Client: The target is a glycosyltransferase family 2 protein from Bacillus.

Target sequence: TEIKEKIIMKPFLSACLIVKNEEEMLGKCLESLRRVIEEIIVVDTGSTDSTKEIARQFTDKVYDFEWMNDFSEARNFAASKANGEWIIAIDADECVDPDNFKEAIKEIKFHQNKFNMYLVEITSFSGALGENTTVNQMPRIYVNDGTICYKRAIHEQLEAVEGGLRVSLSSLKVYHYGYLSNVVVKQDKKS

Starting binder: MLTEEEIKKIKAPEILFDKATTQEMYRQLALAKKNGFAEMGEQLGDDRWKLHVAKDGKEILKM

In silico complex, binder last:
């Protein structure tokens, strides 16, 4: 092995995605991440479209996972491939703002180990022209030290398997386009 | 669980929830932040949580 060529700084934050048949949005999702995240892990659970080919344009870490009706197993499999100190779970129909993301990373570094999980603000667009919004706080960022993982096959939840959760809210904003019925509208709302 | 009106009136630095699910606490934390309170949720057991509260900023996180 080329250990000296592989001994670089570990990623601070790894993005983990589980995907299936997301060829329309995945490229925009990953494009929004590539300037701010060094490690992106994509786990494909059975795509029959161009999803995996698109993912491979952004990362070599594209894995197949046999879907067994268990969201937690798929998400934990993705986490098992992550080398970052922290994990962010992102869905294929979501995008981030790179500058906002950089500030969120600084926030996590500032607090060090005071928290082990962050909720992020998810803004979901709906309506024929994307004119409606809803906002929710969702647990998406968690420490990658073995103390937190997904549980439950359906309605998977992040749980502390050692110690307890210490949860704060991140300044990160995530934009969710999956409720839109028009591909052109989905592409236009990210800007 | 606290209503939004009760959250607006919080004066204590910490609130203990003896029976709250994780999802209920996420909603409480989000609701408190919407109203300018709460810096952290700390899980003490399966259904036991502490909500650390700061009004007008950062009192809990600075200590």
């Amino acid at each position: 092995t080329e250990i000296k060529e592989k001994i670089i700084m570990k990623p601070f934050l790894s993005a983990c995605l589980i995907v299936k048949n997301e060829e329309e949005m995945l490229g925009k999702c990953l494009e929004s991440l590539r300037r701010v995240i060094e490690e992106i892990i994509v786990v494909d659970t059975g795509s029959t479209d161009s999803t995996k080919e698109i993912a491979r344009q952004f990362t070599d870490k594209v894995y197949d996972f046999e879907w067994m009706n268990d969201f937690s197993e798929a998400r934990n499999f993705a986490a098992s491939k992550a080398n970052g100190e922290w994990i962010i779970a992102i869905d294929a129909d979501e995008c981030v703002d790179p500058d906002n993301f950089k500030e969120a990373i600084k926030e996590i570094k500032f607090h060090q180990n005071k928290f082990n999980m962050y909720l992020v603000e998810i803004t979901s667009f709906s309506g024929a022209l994307g004119e409606n919004t809803t906002v929710n706080q969702m647990p998406r960022i968690y420490v990658n030290d073995g103390t937190i993982c997904y549980k439950r096959a359906i309605h998977e939840q992040l749980e502390a398997v050692e110690g307890g959760l210490r949860v704060s809210l991140s300044s990160l904003k995530v934009y969710h386009y999956g409720y839109l019925s028009n591909v052109v509208v989905k592409q236009d709302k990210k800007s | 669980m606290l209503t939004e009106e009760e959250i607006k009136k919080i004066k204590a630095p910490e609130i203990l929830f003896d029976k709250a699910t994780t999802q209920e606490m996420y909603r409480q934390l989000a609701l408190a932040k919407k109203n300018g309170f709460a810096e952290m949720g700390e899980q003490l057991g399966d259904d036991r949580w502490k909500l650390h509260v700061a009004k007008d900023g950062k009192e809990i996180l600075k200590m």

Consultant: Every structure described here, and every gain, loss or lack of change, is a computational estimate rather than a measurement.

Client: The first round is A30E. The binder's Ala30, on helix 2, rests against the target's Gln137. What happens?

Consultant: The substitution is predicted to be very harmful. The model can no longer place the binder with confidence, so there are no reliable contacts to explain why. The starting design stays.

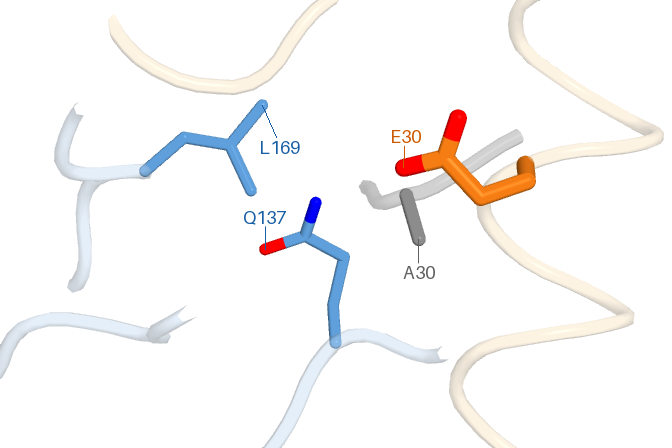
A30E near the target's Gln137 and Leu169, with the old side chain gray, the new one orange and target residues blue. Dashes in these pictures mark polar contacts in a single prediction; only those that persist from model to model count as bonds in the text.

Client: What about G41E? Gly41, on the binder's strand 2, shares a backbone hydrogen bond with the target's Val167.

Consultant: This design is much less likely to bind, by the model, and is dropped. No dependable binding arrangement emerges. A charged side chain may be a poor neighbor for the nonpolar valine.

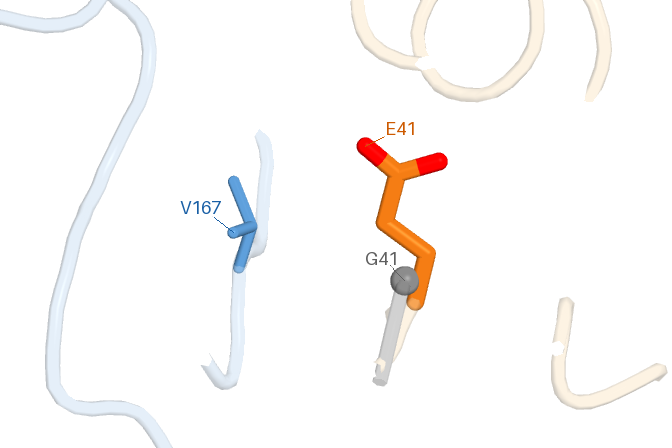
G41E beside the target's Val167.

Client: Next, A30E/G41I changes both binder positions, the one touching the target's Gln137 and the one bonded to its Val167.

Consultant: The pair is expected to enhance affinity and gives the best design so far. Glu30 touches Gln137, while Ile41 keeps the backbone bond and adds side-chain contact with Val167, which the binder's Trp49 stops touching. Nonpolar packing across the paired strands is a plausible reason, though this round alone cannot divide the credit.

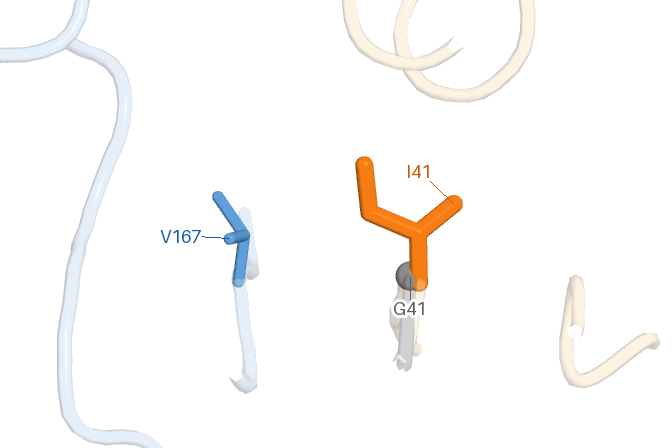
G41I beside the target's Val167.

Client: And Q43M? The binder's Gln43, on strand 2, touches the target's Gly164 and Leu165, and hydrogen-bonds to the Leu165 backbone through both its backbone and its side chain.

Consultant: Methionine is expected to reduce affinity sharply, so Gln43 stays. The binder's placement becomes uncertain. Methionine lacks glutamine's polar tip, which may help secure this end of the strand.

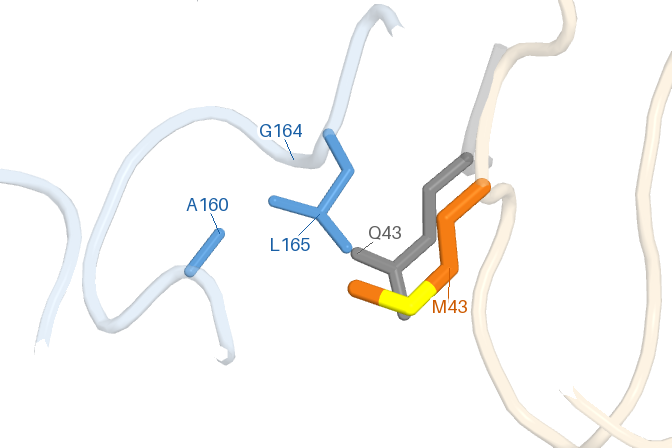
Q43M with the target's Ala160, Gly164 and Leu165.

Client: How does E39N fare? The binder's Glu39, also on strand 2, has a salt bridge to the target's Lys114 and a backbone hydrogen bond to its Ser168.

Consultant: It is predicted to be harmless, with no clear gain, and is not kept. Asn39 retains the backbone bond but loses the salt bridge, suggesting that the charge pair brings little net benefit.

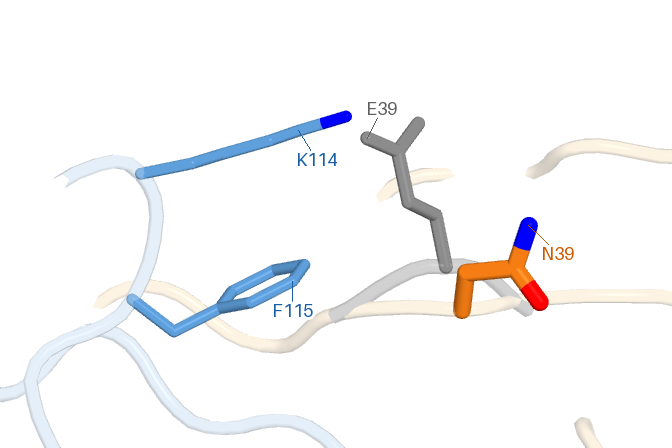
E39N near the target's Lys114 and Phe115.

Client: E39A replaces that same glutamate, with its links to the target's Lys114 and Ser168.

Consultant: By the model, this version is more likely to bind, and it becomes the best design so far. Ala39 keeps the bond to Ser168, and the binder's Leu29 now reaches the target's Leu119. A small side chain may let the surfaces settle together more closely.

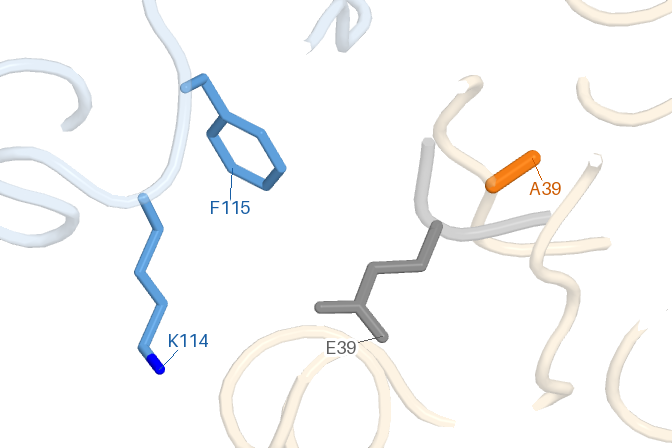
E39A near the target's Lys114 and Phe115.

Client: What does Q43E do, where the binder's glutamine lies against the target's Gly164 and bonds to its Leu165?

Consultant: Expected affinity stays about the same, and glutamine is retained. Glu43 makes the same contacts, and a salt bridge appears between the binder's Glu59 and the target's Lys114. Given the methionine result, this position seems to suit a polar side chain shaped like glutamine.

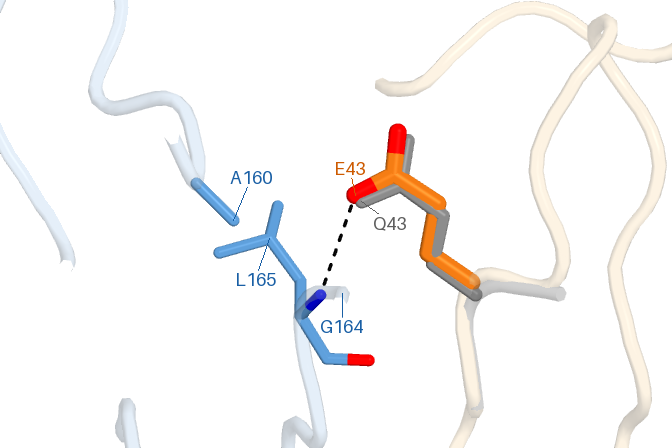
Q43E with the target's Ala160, Gly164 and Leu165.

Client: E30D shortens the binder side chain that meets the target's Gln137. Does that matter?

Consultant: The change is predicted to be harmless but no improvement, so Glu30 remains. Asp30 still touches Gln137, and that contact apparently does not need the extra length.

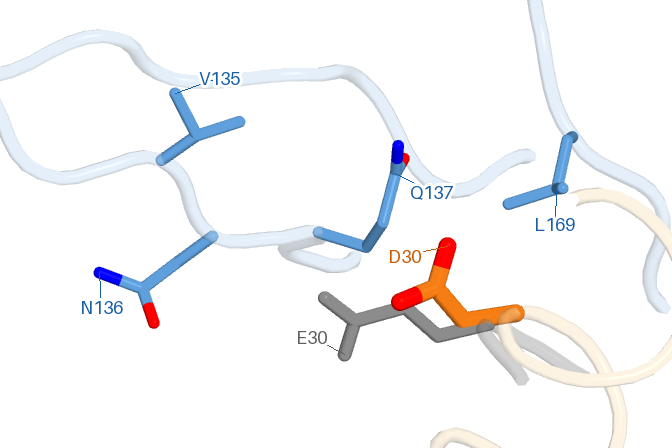
E30D with the target's Val135, Asn136, Gln137 and Leu169.

Client: Then comes L29F/E30D. On the binder's helix 2, Leu29 nestles among the target's Leu119, Val167, Ser168 and Leu169, while Glu30 meets its Gln137.

Consultant: Together they are expected to reduce affinity greatly, and neither is kept. Phe29 loses Val167, Asp30 only grazes Gln137, and the binder's Ala39 loses its bond to Ser168. Since E30D alone is tolerated, suspicion falls on the ring, which may be too bulky to fit without disturbing the neighboring strand.

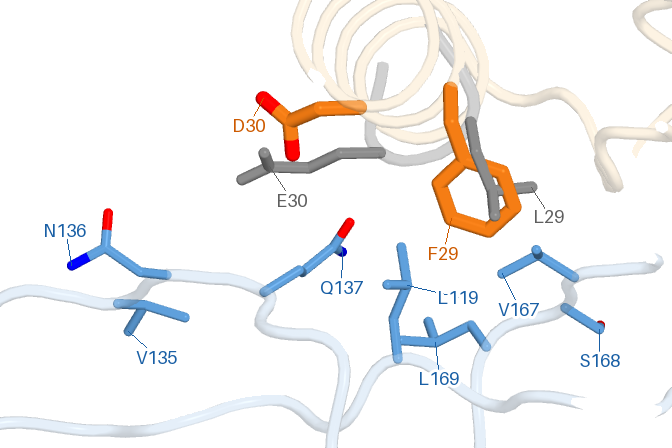
L29F/E30D with target residues including Leu119, Gln137, Val167, Ser168 and Leu169.

Client: What of K33I/A39L? The binder's Lys33, on helix 2, leans on the target's Leu169, and Ala39 bonds through its backbone to the target's Ser168.

Consultant: The model makes this design far less likely to bind, and it is set aside. Ile33 and Leu39 preserve those contacts, but the binder's Leu29 parts from the target's Leu119. That contact arrived with Ala39, so added bulk there could be responsible, although the two substitutions are not separated.

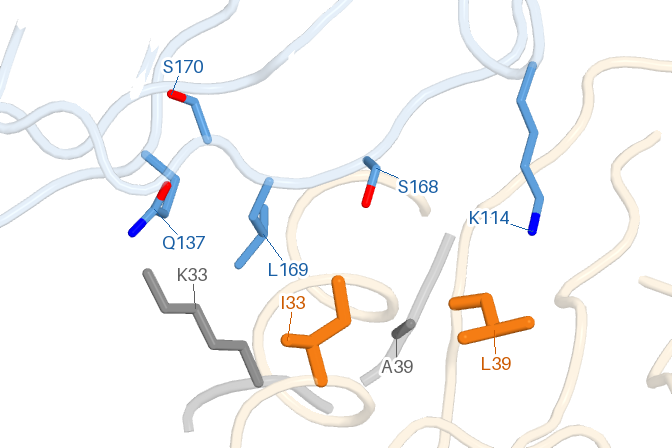
K33I/A39L with the target's Lys114, Gln137, Ser168, Leu169 and Ser170.

Client: And Q23H? Gln23, on the binder's helix 2, only brushes the target's Gln157.

Consultant: The predicted effect is neutral, and the best design so far is unchanged. His23 has no lasting contact with the target, as suits a position at the margin of the interface.

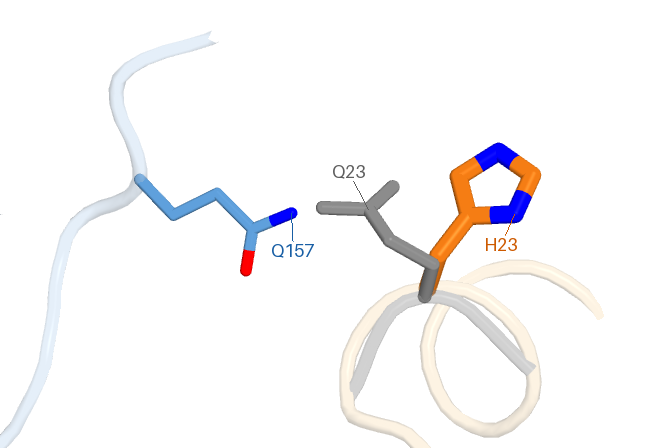
Q23H near the target's Gln157.

Client: W49V is on the binder's strand 3, where tryptophan lies against the target's Leu165.

Consultant: It is predicted to be strongly harmful, so Trp49 stays. Val49 makes no steady contact. The binder's Leu29 and Gln43 also lose the target's Leu119 and Gly164, respectively, although its Leu61 picks up the target's Lys114 and Phe115. Valine is probably too short to cover Leu165, and may support the binder's sheet differently.

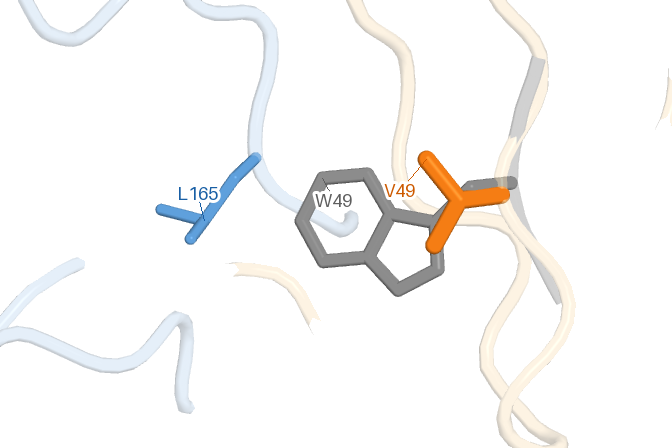
W49V beside the target's Leu165.

Client: How about D18F? Asp18, on the binder's strand 1, has no consistent contact with the target.

Consultant: This substitution is predicted to be helpful, and joins Glu30, Ala39 and Ile41 in the best design so far. Phe18 makes no steady target contact either, but Leu61, on the binder's helix 3, gains the target's Lys114 and Phe115. An indirect effect through the binder's fold is possible, but the contacts do not establish a cause.

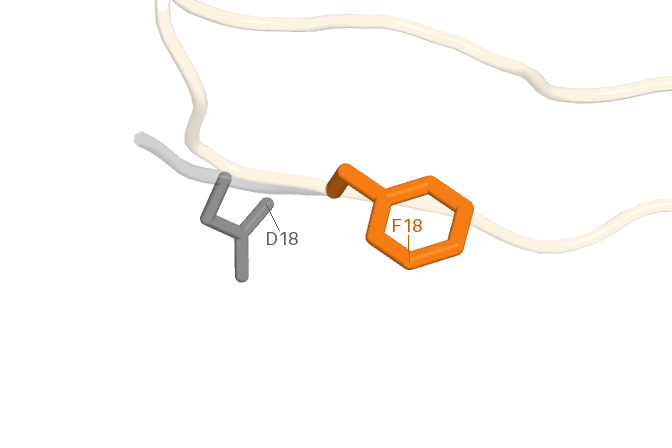
D18F, with no target residue close enough to be drawn.

Client: E30A restores the binder's original residue where glutamate touches the target's Gln137. What follows?

Consultant: The design is about as likely to bind as before, by the model, and Glu30 is carried forward. Ala30 also touches Gln137. The glutamate thus looks dispensable, which points toward Ile41 as the useful half of the earlier pair.

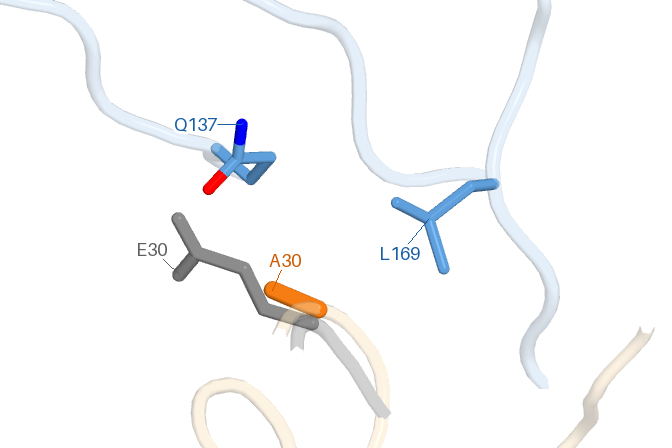
E30A near the target's Gln137 and Leu169.

Client: What about L29Y, where the binder's leucine contacts the target's Leu119, Val167, Ser168 and Leu169?

Consultant: A large reduction in affinity is expected, and leucine stays. Tyr29 adds a hydrogen bond to the Leu169 backbone but loses Val167. The binder's Tyr26 loses Val167 too, its Lys33 loses Leu169, and its Ala39 no longer bonds to Ser168. As with phenylalanine, a ring seems to upset the surrounding fit. Neither the added bond nor a new contact between the binder's Ile60 and the target's Phe115 compensates.

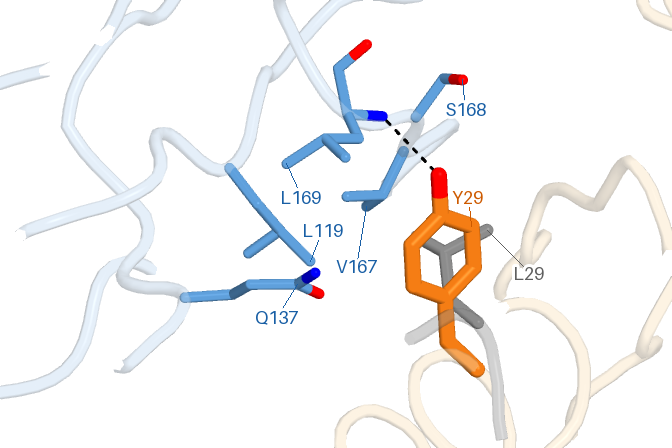
L29Y among the target's Leu119, Gln137, Val167, Ser168 and Leu169.

Client: And A39D, at the binder alanine whose backbone bonds to the target's Ser168?

Consultant: Aspartate is predicted to be very harmful and is not adopted. The backbone bond survives, but the binder's Leu61 loses the target's Phe110, His111 and Lys114. A larger, charged side chain here may shift how helix 3 meets the target.

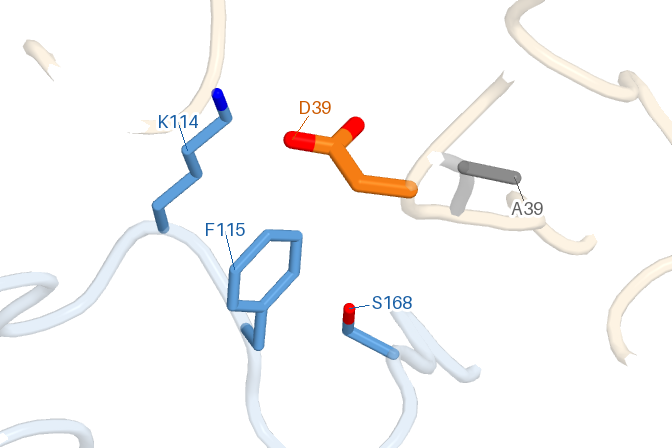
A39D with the target's Lys114, Phe115 and Ser168.

Client: I41G removes the binder side chain lying against the target's Val167, next to their backbone bond. How does it do?

Consultant: It is expected to reduce affinity, so Ile41 stays. Gly41 keeps the bond but not the packing. The binder's Trp49 and Met40 gain the target's Val167 and Ser168, respectively, while its Leu29 loses Ser168 and its Leu61 loses the target's Lys114. This isolates a contribution from isoleucine, probably through covering Val167 and stiffening the strand.

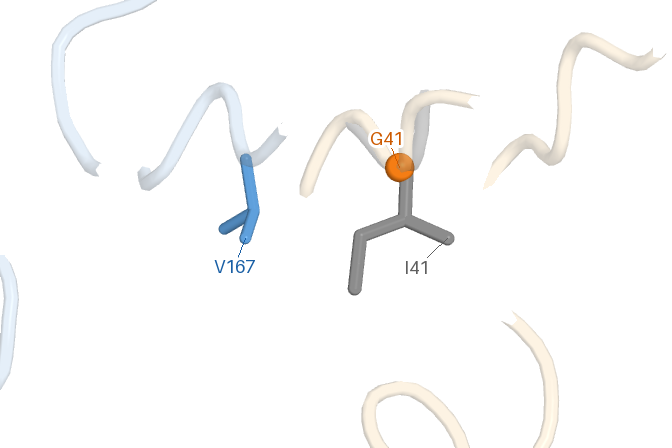
I41G beside the target's Val167.

Client: What does A39E do? It returns glutamate to the binder, in place of the alanine bonded to the target's Ser168.

Consultant: By the model, the design becomes much less likely to bind, and alanine is kept. Glu39 holds the backbone bond, but its earlier salt bridge to the target's Lys114 does not return, and the binder's Leu61 loses that lysine. Small size again seems to count for more than a possible charge pair.

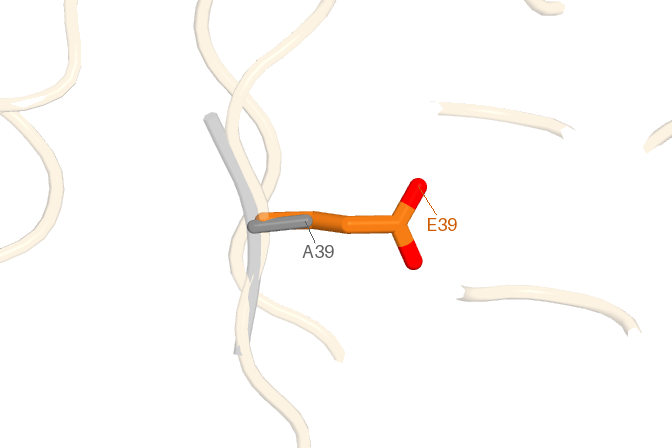
A39E, with no target residue near enough to be drawn.

Client: Which design is best overall?

Consultant: The one carrying D18F/A30E/E39A/G41I. It is far more likely to bind than the starting design, by the model, and its interface is predicted with confidence.

Final binder: MLTEEEIKKIKAPEILFFKATTQEMYRQLELAKKNGFAAMIEQLGDDRWKLHVAKDGKEILKM

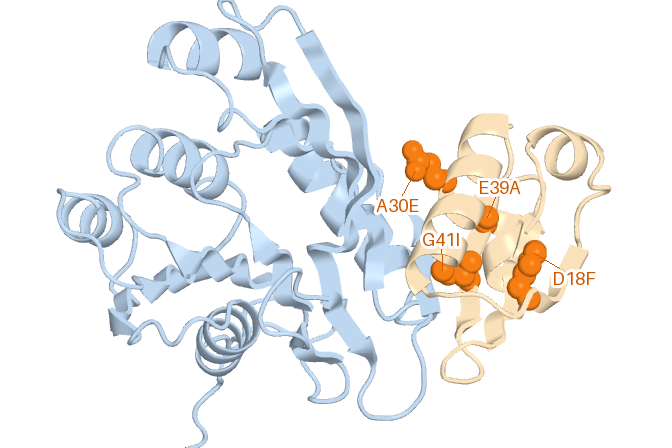
The whole final complex, with the target pale blue, the binder pale orange and the side chains that differ from the start as orange spheres.

Client: So what does this target want from a binder?

Consultant: The predictions favor a binder strand hydrogen-bonded along the target's Leu165, Val167 and Ser168, with nonpolar side chains fitted around it. On that strand, they favor a small alanine at 39, a branched nonpolar isoleucine at 41, and a polar glutamine or glutamate at 43.

From the binder's helix 2, Leu29 fits among the target's Leu119, Val167, Ser168 and Leu169, while on strand 3 the large ring of Trp49 covers the target's Leu165. The binder's Tyr26 meets the target's Met117, Leu119, Pro139 and Val167, its Met40 and Leu61 meet the patch around the target's Phe115, and its Lys33 lies on Leu169, though no round isolates what those positions need. With Ile41 present, binder position 30 accepts alanine, aspartate or glutamate. Phenylalanine is favored at 18, away from the interface, for unclear reasons.

The predictions argue against aromatic rings at 29, acidic residues at 39, glycine or glutamate at 41, methionine at 43, valine at 49, and the K33I/A39L pair. They favor preserving the overall fit over adding a single salt bridge or hydrogen bond.